User: The target is a DUF2283 domain-containing protein from Bacillaceae: METRYKAIAVNEKDLFVSVYCNYVNLSDAKSAYQEDKDDSIVIEMTNNENRIGAVCIGIDEAERIALALLNISNSIKY

The starting nanobody is: QVQLVESGGGLVQAGDSLRVSCAGSGFTYSLLDLGWFRQAPGKEREFVASIYFSGRIYYADSVRGRFTISRDNAESMMYLQMNSLKPEDTAVYYCAATSKSDDDYDDPEKYAYWGQGTQVTVSS

The two are predicted to dock like this:
């Protein structure tokens, strides 16, 4: 099994991955979802508080990414 | 390396409309939070409007309903459509940009990159 080293990339010291809602108010996010805008989830990478990469994705894509993370983690633990 | 250049300022009469533009250059323009600030003689720089990389938009109360901010990432442009202009809107308008990831949308210290400014004068 090949292992991908995230630690090498993260030795930039202040490198973070952040996940948050694209809308200030939850009601706006719910409306956007019902209107099929599909832009409620931000995944961003920051270095020393500066954005160096980001995507805006929908709820369904966010759930698929969450399942992928869990599958990878569980395969390693168990 | 972000550079910003404003254009479209001028002299107009109260009640008129004017659109100012900000041309940006930079490899990662689509990742930037963008803003418009203005400064009248003898006053501090004042927040006008901002548009985040994600599409979130904020306005100062004094311009809400009259001004519309927009961006075009494909052309690396930001716009401020100013309608129903008043003499108190007279100022030098600056575009600003930052990659800093926070919600301090109205704080000039959030913004790392600034244009030279374009004069907007509204006569009564």
């Amino acid at each position: 099994m090949e292992t991908r080293y995230k630690a090498i990339a993260v030795n930039e010291k202040d490198l973070f991955v952040s996940v948050y809602c694209n809308y200030v108010n939850l009601s706006d996010a719910k409306s956007a979802y019902q209107e099929d805008k599909d832009d409620s989830i931000v995944i961003e990478m920051t270095n020393n508080e500066n954005r160096i990469g980001a995507v805006c994705i929908g709820i369904d894509e966010a759930e698929r990414i969450a399942l992928a993370l869990l599958n990878i983690s569980n395969s390693i633990k168990y | 390396q972000v550079q910003l250049v404003e254009s479209g300022g001028g002299l107009v009469q109260a009640g008129d409309s004017l659109r100012v533009s900000c041309a940006g250059s930079g490899f990662t323009y689509s990742l930037l939070d963008l803003g418009w600030f203005r400064q009248a003689p003898g006053k501090e720089r004042e927040f006008v409007a901002s548009i985040y990389f994600s599409g979130r938009i904020y306005y100062a109360d004094s311009v809400r309903g009259r001004f519309t901010i927009s961006r075009d990432n494909a052309e690396s442009m930001m716009y401020l459509q100013m309608n129903s202009l008043k003499p108190e809107d007279t100022a030098v308008y600056y575009c600003a940009a930052t990659s800093k990831s926070d919600d301090d949308y109205d704080d000039p210290e959030k913004y790392a990159y600034w244009g030279q400014g374009t004069q907007v004068t509204v006569s009564s």

Model: All structures and binding outcomes here are computer predictions, not measurements.

User: The first step changes binder arginine 56 to lysine and serine 101 to glycine. Arg56 touches target Asn22; Ser101 hydrogen-bonds to target Glu44 and Glu49. Is binding tightened or loosened?

Model: Loosened, by the predictions, so the starting design remains the template. No reliable pose emerges to explain why.

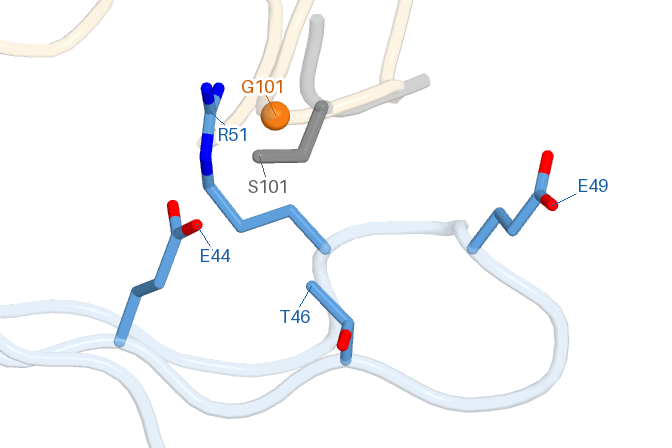
Serine 101 (gray) to glycine (orange), with target Glu44 and Glu49 in blue. Dashes in these pictures mark polar contacts in a single prediction; the description keeps to bonds found in a majority of the models.

User: Tell me whether leucine 32 to serine, aspartate 103 to tyrosine and alanine 112 to aspartate affect binding. Only Leu32 makes contact, grazing target Arg51.

Model: They seem to: predicted binding improves, and this becomes the template. Tyr103 lies against target Tyr20 and Val24 and hydrogen-bonds to Cys21's backbone. That plausibly helps, though no edit is isolated.

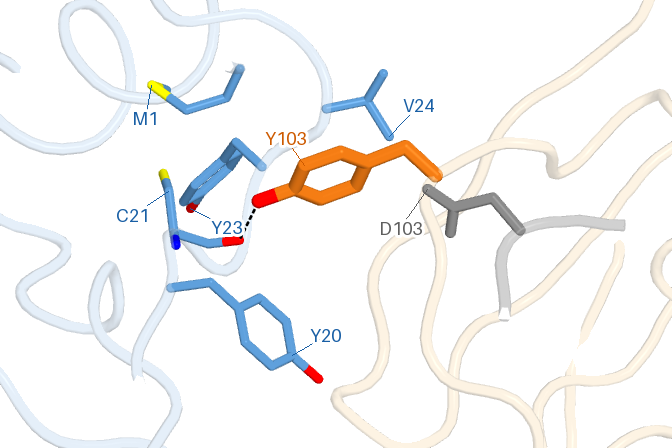
Aspartate 103 to tyrosine, with target Tyr20, Cys21 and Val24.

User: Do aspartate 33 to isoleucine, tyrosine 58 to glycine and tyrosine 103 to glutamate leave affinity intact? Besides Tyr103's contacts, Asp33 salt-bridges target Arg51, and Tyr58 touches target Val24, hydrogen-bonding to its backbone.

Model: No, predicted affinity drops sharply. The pose is uncertain, but losing a salt bridge and two rings probably hurts.

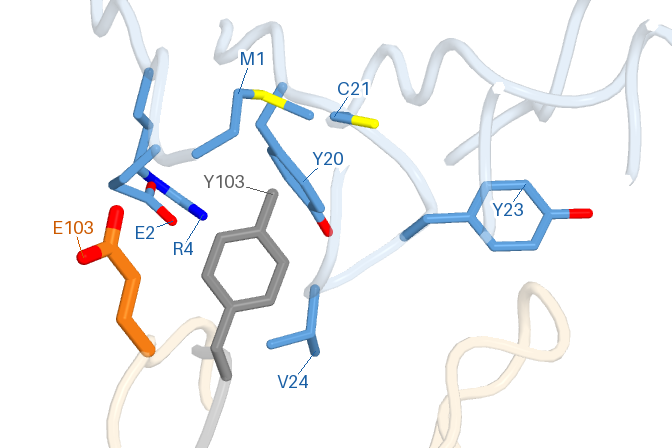
Tyrosine 103 to glutamate, with target Tyr20 and Val24.

User: Would aspartate 33 to proline and serine 54 to isoleucine raise or lower binding? The originals bond to target Arg51 and Asn22, respectively.

Model: Lower it greatly, the predictions suggest. No dependable pose results, and neither new side chain can form those polar bonds.

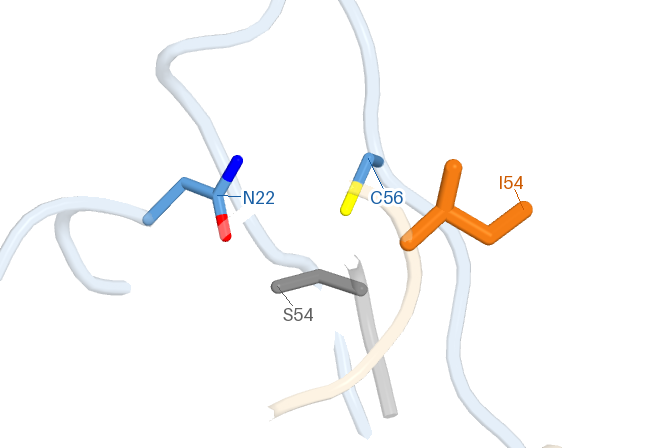
Serine 54 to isoleucine, overlaid on the earlier pose, with target Asn22.

User: Characterise the outcome of tyrosine 52 to leucine, serine 54 to asparagine and tyrosine 103 to aspartate. Tyr52 grazes target Val24; the others hold target Asn22 and the Tyr20 patch.

Model: Impaired binding is predicted. Leu52 loses contact, Asn54 keeps the hydrogen bond, and Asp103 approaches target Glu2, probably trading packing for repulsion.

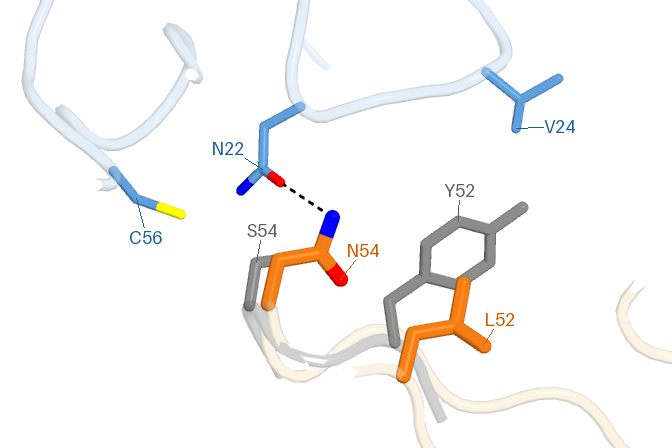
Serine 54 to asparagine and tyrosine 52 to leucine, with target Asn22 and Val24.

User: With tyrosine 52 to histidine and serine 101 to glycine, is binding tightened or loosened? Tyr52 skims target Val24; Ser101 now hydrogen-bonds to target Arg4 and Glu44.

Model: Loosened, as modelled, with no trustworthy pose. Losing the serine's hydroxyl may contribute.

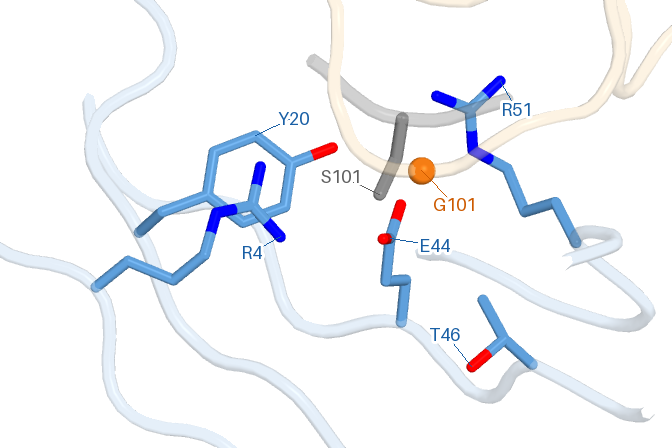
Serine 101 to glycine, with target Arg4 and Glu44.

User: Tell me whether arginine 56 to valine and aspartate 102 to serine affect binding. Arg56 rests against target Asn22 and Tyr23; Asp102 brushes target Arg4.

Model: Predicted binding improves, and both edits join the template. Val56 keeps target Tyr23, Ser102 remains peripheral, and binder Phe53 gains target Cys56. A compact hydrophobic group may suit Tyr23's ring.

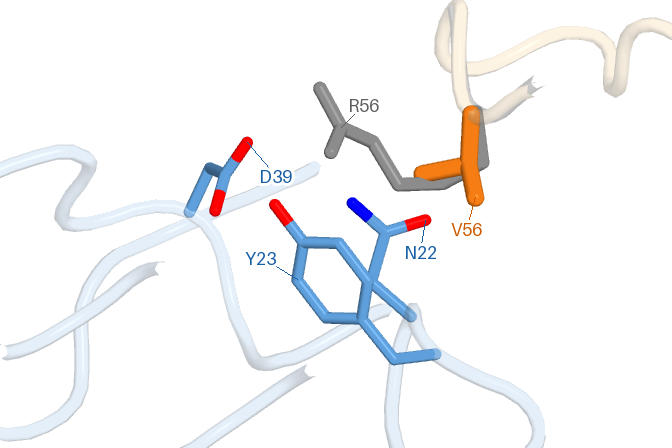
Arginine 56 to valine, with target Asn22 and Tyr23.

User: Do serine 32 to glutamate, valine 56 to threonine and tyrosine 103 to methionine leave affinity intact? The originals meet target Arg51 (faintly), Tyr23 and the Tyr20 patch, respectively.

Model: No, computed affinity falls steeply. Glu32 loses contact, while Thr56 adds hydrogen bonds to target Asn22. Met103 preserves packing but loses the bond to target Cys21, so hydrophobicity alone may not suffice.

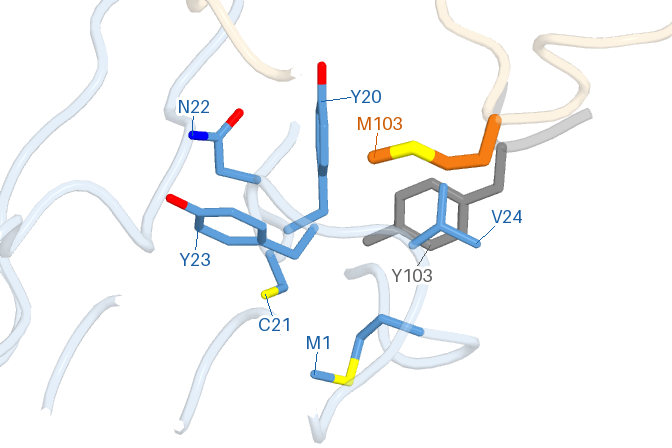
Tyrosine 103 to methionine, with target Tyr20, Cys21 and Val24.

User: Would serine 101 to asparagine, serine 102 to leucine and tyrosine 103 to glutamate raise or lower binding? This stretch hydrogen-bonds to target Arg4, Glu44 and Cys21.

Model: Lower binding is expected. Glu103 and binder Lys100 gain salt bridges to target Arg4 and Glu49, which apparently cannot replace the lost hydrogen bonds and ring.

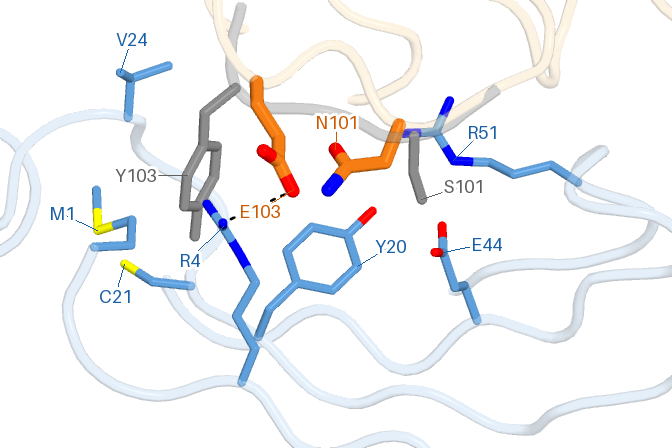
Serine 101 to asparagine and tyrosine 103 to glutamate, with target Arg4 and Tyr20.

User: Characterise tyrosine 52 to phenylalanine, serine 54 to asparagine and valine 56 to arginine. The originals meet target Val24 (lightly), Asn22 and Tyr23.

Model: Impaired binding, as computed. Arg56 gains a salt bridge to target Asp39, while binder Phe53 loses target Cys56 and Phe52 makes no lasting contact. The contacts give no clear explanation.

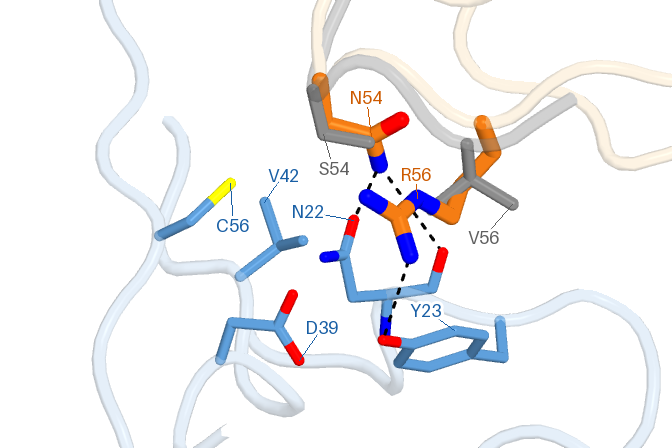
Valine 56 to arginine and serine 54 to asparagine, with target Asn22, Tyr23 and Asp39.

User: Do aspartate 33 to tyrosine and tyrosine 58 to valine tighten or loosen binding? The originals bond to target Arg51 and Val24.

Model: They loosen it greatly in the predictions. The pose is unresolved; removing the charge and the long hydroxyl-bearing side chain plausibly breaks both bonds.

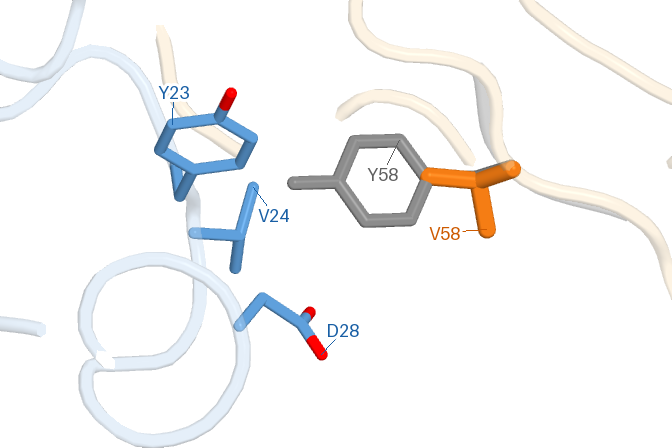
Tyrosine 58 to valine, overlaid on the earlier pose, with target Val24.

User: Tell me whether tyrosine 58 to glutamine, serine 101 to phenylalanine and tyrosine 103 to glutamate affect binding. The originals hydrogen-bond to target Val24, Arg4, Glu44 and Cys21.

Model: They seem to: modelled binding weakens severely. Phe101 leans on target Arg4 and Tyr20, but those hydrogen bonds vanish, and target Glu2 probably repels Glu103.

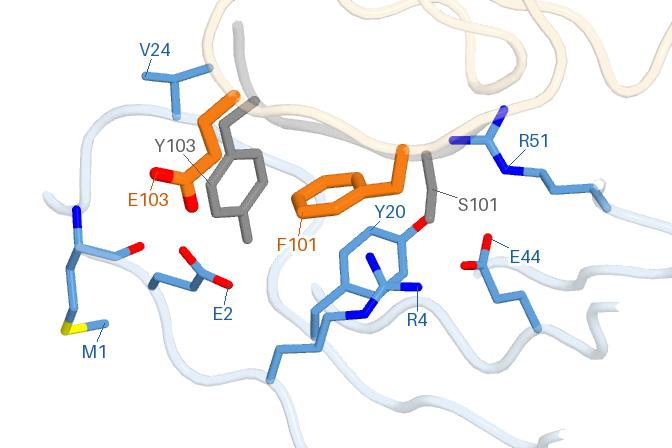
Serine 101 to phenylalanine and tyrosine 103 to glutamate, with target Glu2, Arg4 and Tyr20.

User: Do leucine 31 to tryptophan, tyrosine 52 to proline and aspartate 112 to serine leave affinity intact? Leu31 covers target Arg51 through Gly53; the others graze target Val24 and Asn50.

Model: No, predicted affinity plunges. Trp31 retains the packing and only faint contacts disappear, which explains little. Proline might distort the binder's backbone.

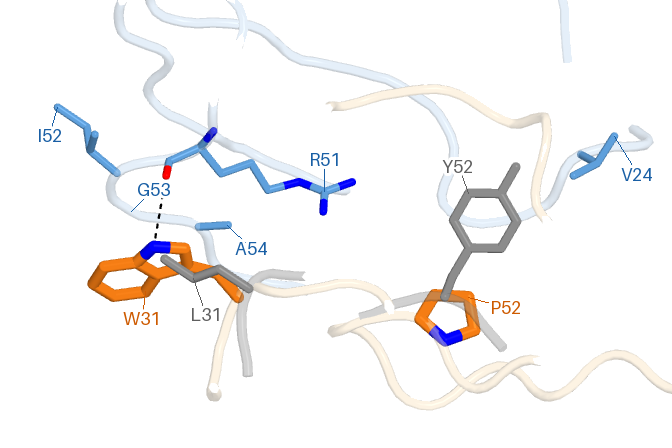
Leucine 31 to tryptophan and tyrosine 52 to proline, with target Val24 and Arg51.

User: Would serine 54 to threonine and serine 99 to leucine raise or lower binding? Ser54 hydrogen-bonds to target Asn22, and Ser99 to target Asn50 and Arg51's backbone.

Model: Raise it, the predictions suggest, making this the template. Thr54 keeps its bond while nestling against target Asn22 and Cys56. Leu99 keeps the backbone bond and now lies against target Asn50. Added packing probably outweighs the lost hydrogen bond.

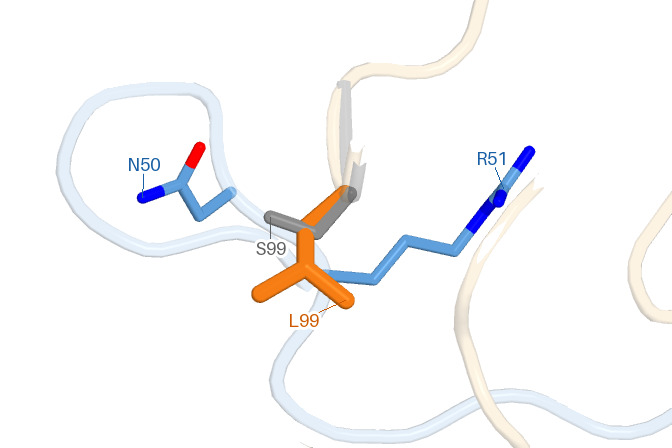
Serine 99 to leucine, with target Asn50 and Arg51.

User: Characterise phenylalanine 53 to methionine, threonine 54 to glycine and lysine 100 to leucine. Phe53 covers target Val42, Arg51 and Ala54; Thr54 holds target Asn22 and Cys56; Lys100 skims target Glu49 through Arg51.

Model: Heavily impaired binding is predicted. Met53 loses target Val42 and Gly54 loses its packing, which Leu100's contacts with target Glu49 and Asn50 apparently cannot offset.

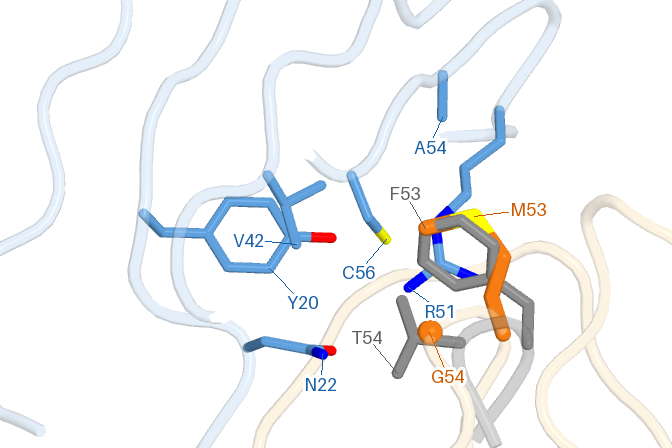
Phenylalanine 53 to methionine and threonine 54 to glycine, with target Asn22 and Val42.

User: With valine 56 to arginine and tyrosine 103 to aspartate, is binding tightened or loosened? Val56 touches target Tyr23; Tyr103 now reaches target Met1 alongside Tyr20, Cys21 and Val24.

Model: Much loosened, as modelled. Arg56 adds target Asn22, but Asp103 retains only target Val24, again suggesting that the tyrosine matters.

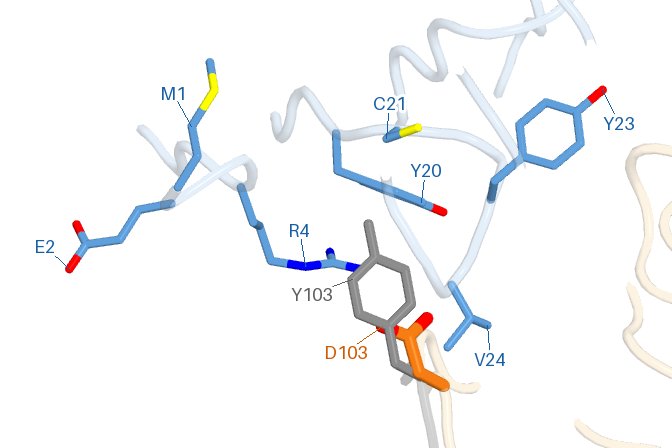
Tyrosine 103 to aspartate, with target Met1, Tyr20 and Val24.

User: Tell me whether aspartate 33 to asparagine and leucine 99 to phenylalanine affect binding. Asp33 pairs with target Arg51; Leu99 contacts target Asn50 and Arg51.

Model: Predicted binding weakens. Phe99 keeps those contacts, but neutral Asn33 merely brushes target Arg51, and packing thins elsewhere. The missing salt bridge is a likely contributor.

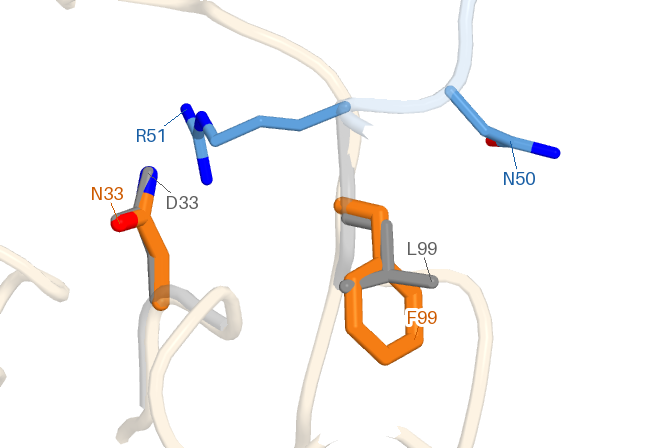
Leucine 99 to phenylalanine and aspartate 33 to asparagine, with target Asn50 and Arg51.

User: Do threonine 54 to asparagine, tyrosine 58 to leucine and leucine 99 to threonine leave affinity intact? The originals sit against target Asn22, Val24 and Asn50, respectively.

Model: No, computed affinity drops greatly. Asn54 and Thr99 keep their partners, but Leu58 loses contact and nearby packing erodes, perhaps because the tyrosine steadies this region.

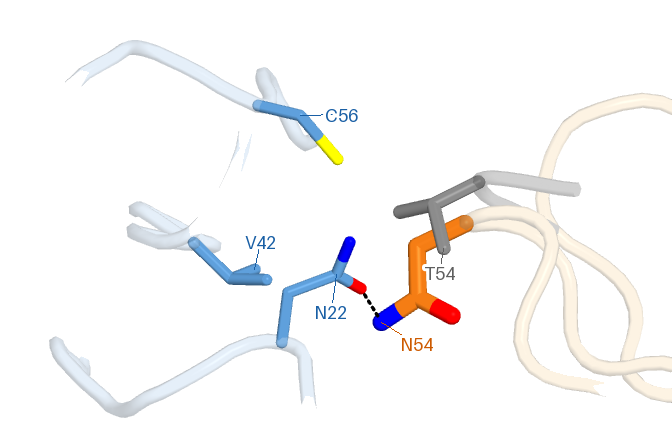
Threonine 54 to asparagine, with target Asn22 and Cys56.

User: Which design comes out best?

Model: The template from step 14, predicted to bind far better than the start: QVQLVESGGGLVQAGDSLRVSCAGSGFTYSLSDLGWFRQAPGKEREFVASIYFTGVIYYADSVRGRFTISRDNAESMMYLQMNSLKPEDTAVYYCAATLKSSYDYDDPEKYDYWGQGTQVTVSS

It carries leucine 32 to serine, serine 54 to threonine, arginine 56 to valine, serine 99 to leucine, aspartate 102 to serine, aspartate 103 to tyrosine and alanine 112 to aspartate.

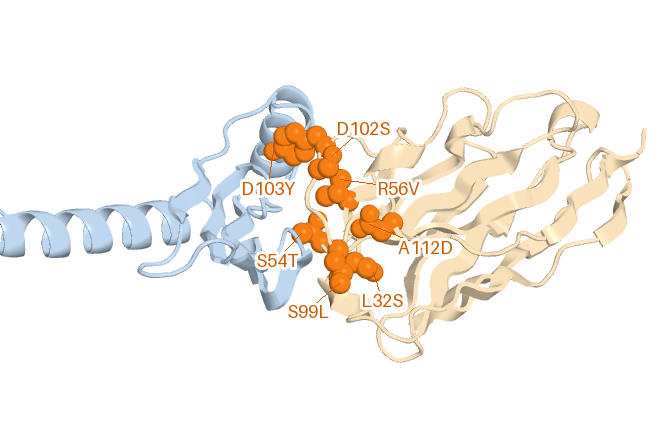
The final complex, with the target pale blue, the binder pale orange and changed side chains as orange spheres.

User: What does this target want from a binder?

Model: Every step combines edits, so individual preferences are inferences. Around target Arg51, the predictions favor a negative charge at binder Asp33 and hydrophobic packing from Leu31, Phe53 and Leu99. They favor tyrosines at binder positions 58 and 103, which cover target Val24 while hydrogen-bonding to the target's backbone.

Small binder side chains suit the remaining sites: Thr54 for target Asn22, Val56 for target Tyr23, and Ser101 for target Arg4 and Glu44. The predictions discourage neutralising Asp33, replacing either tyrosine, putting glycine at 54 or 101, and sacrificing packing for new salt bridges.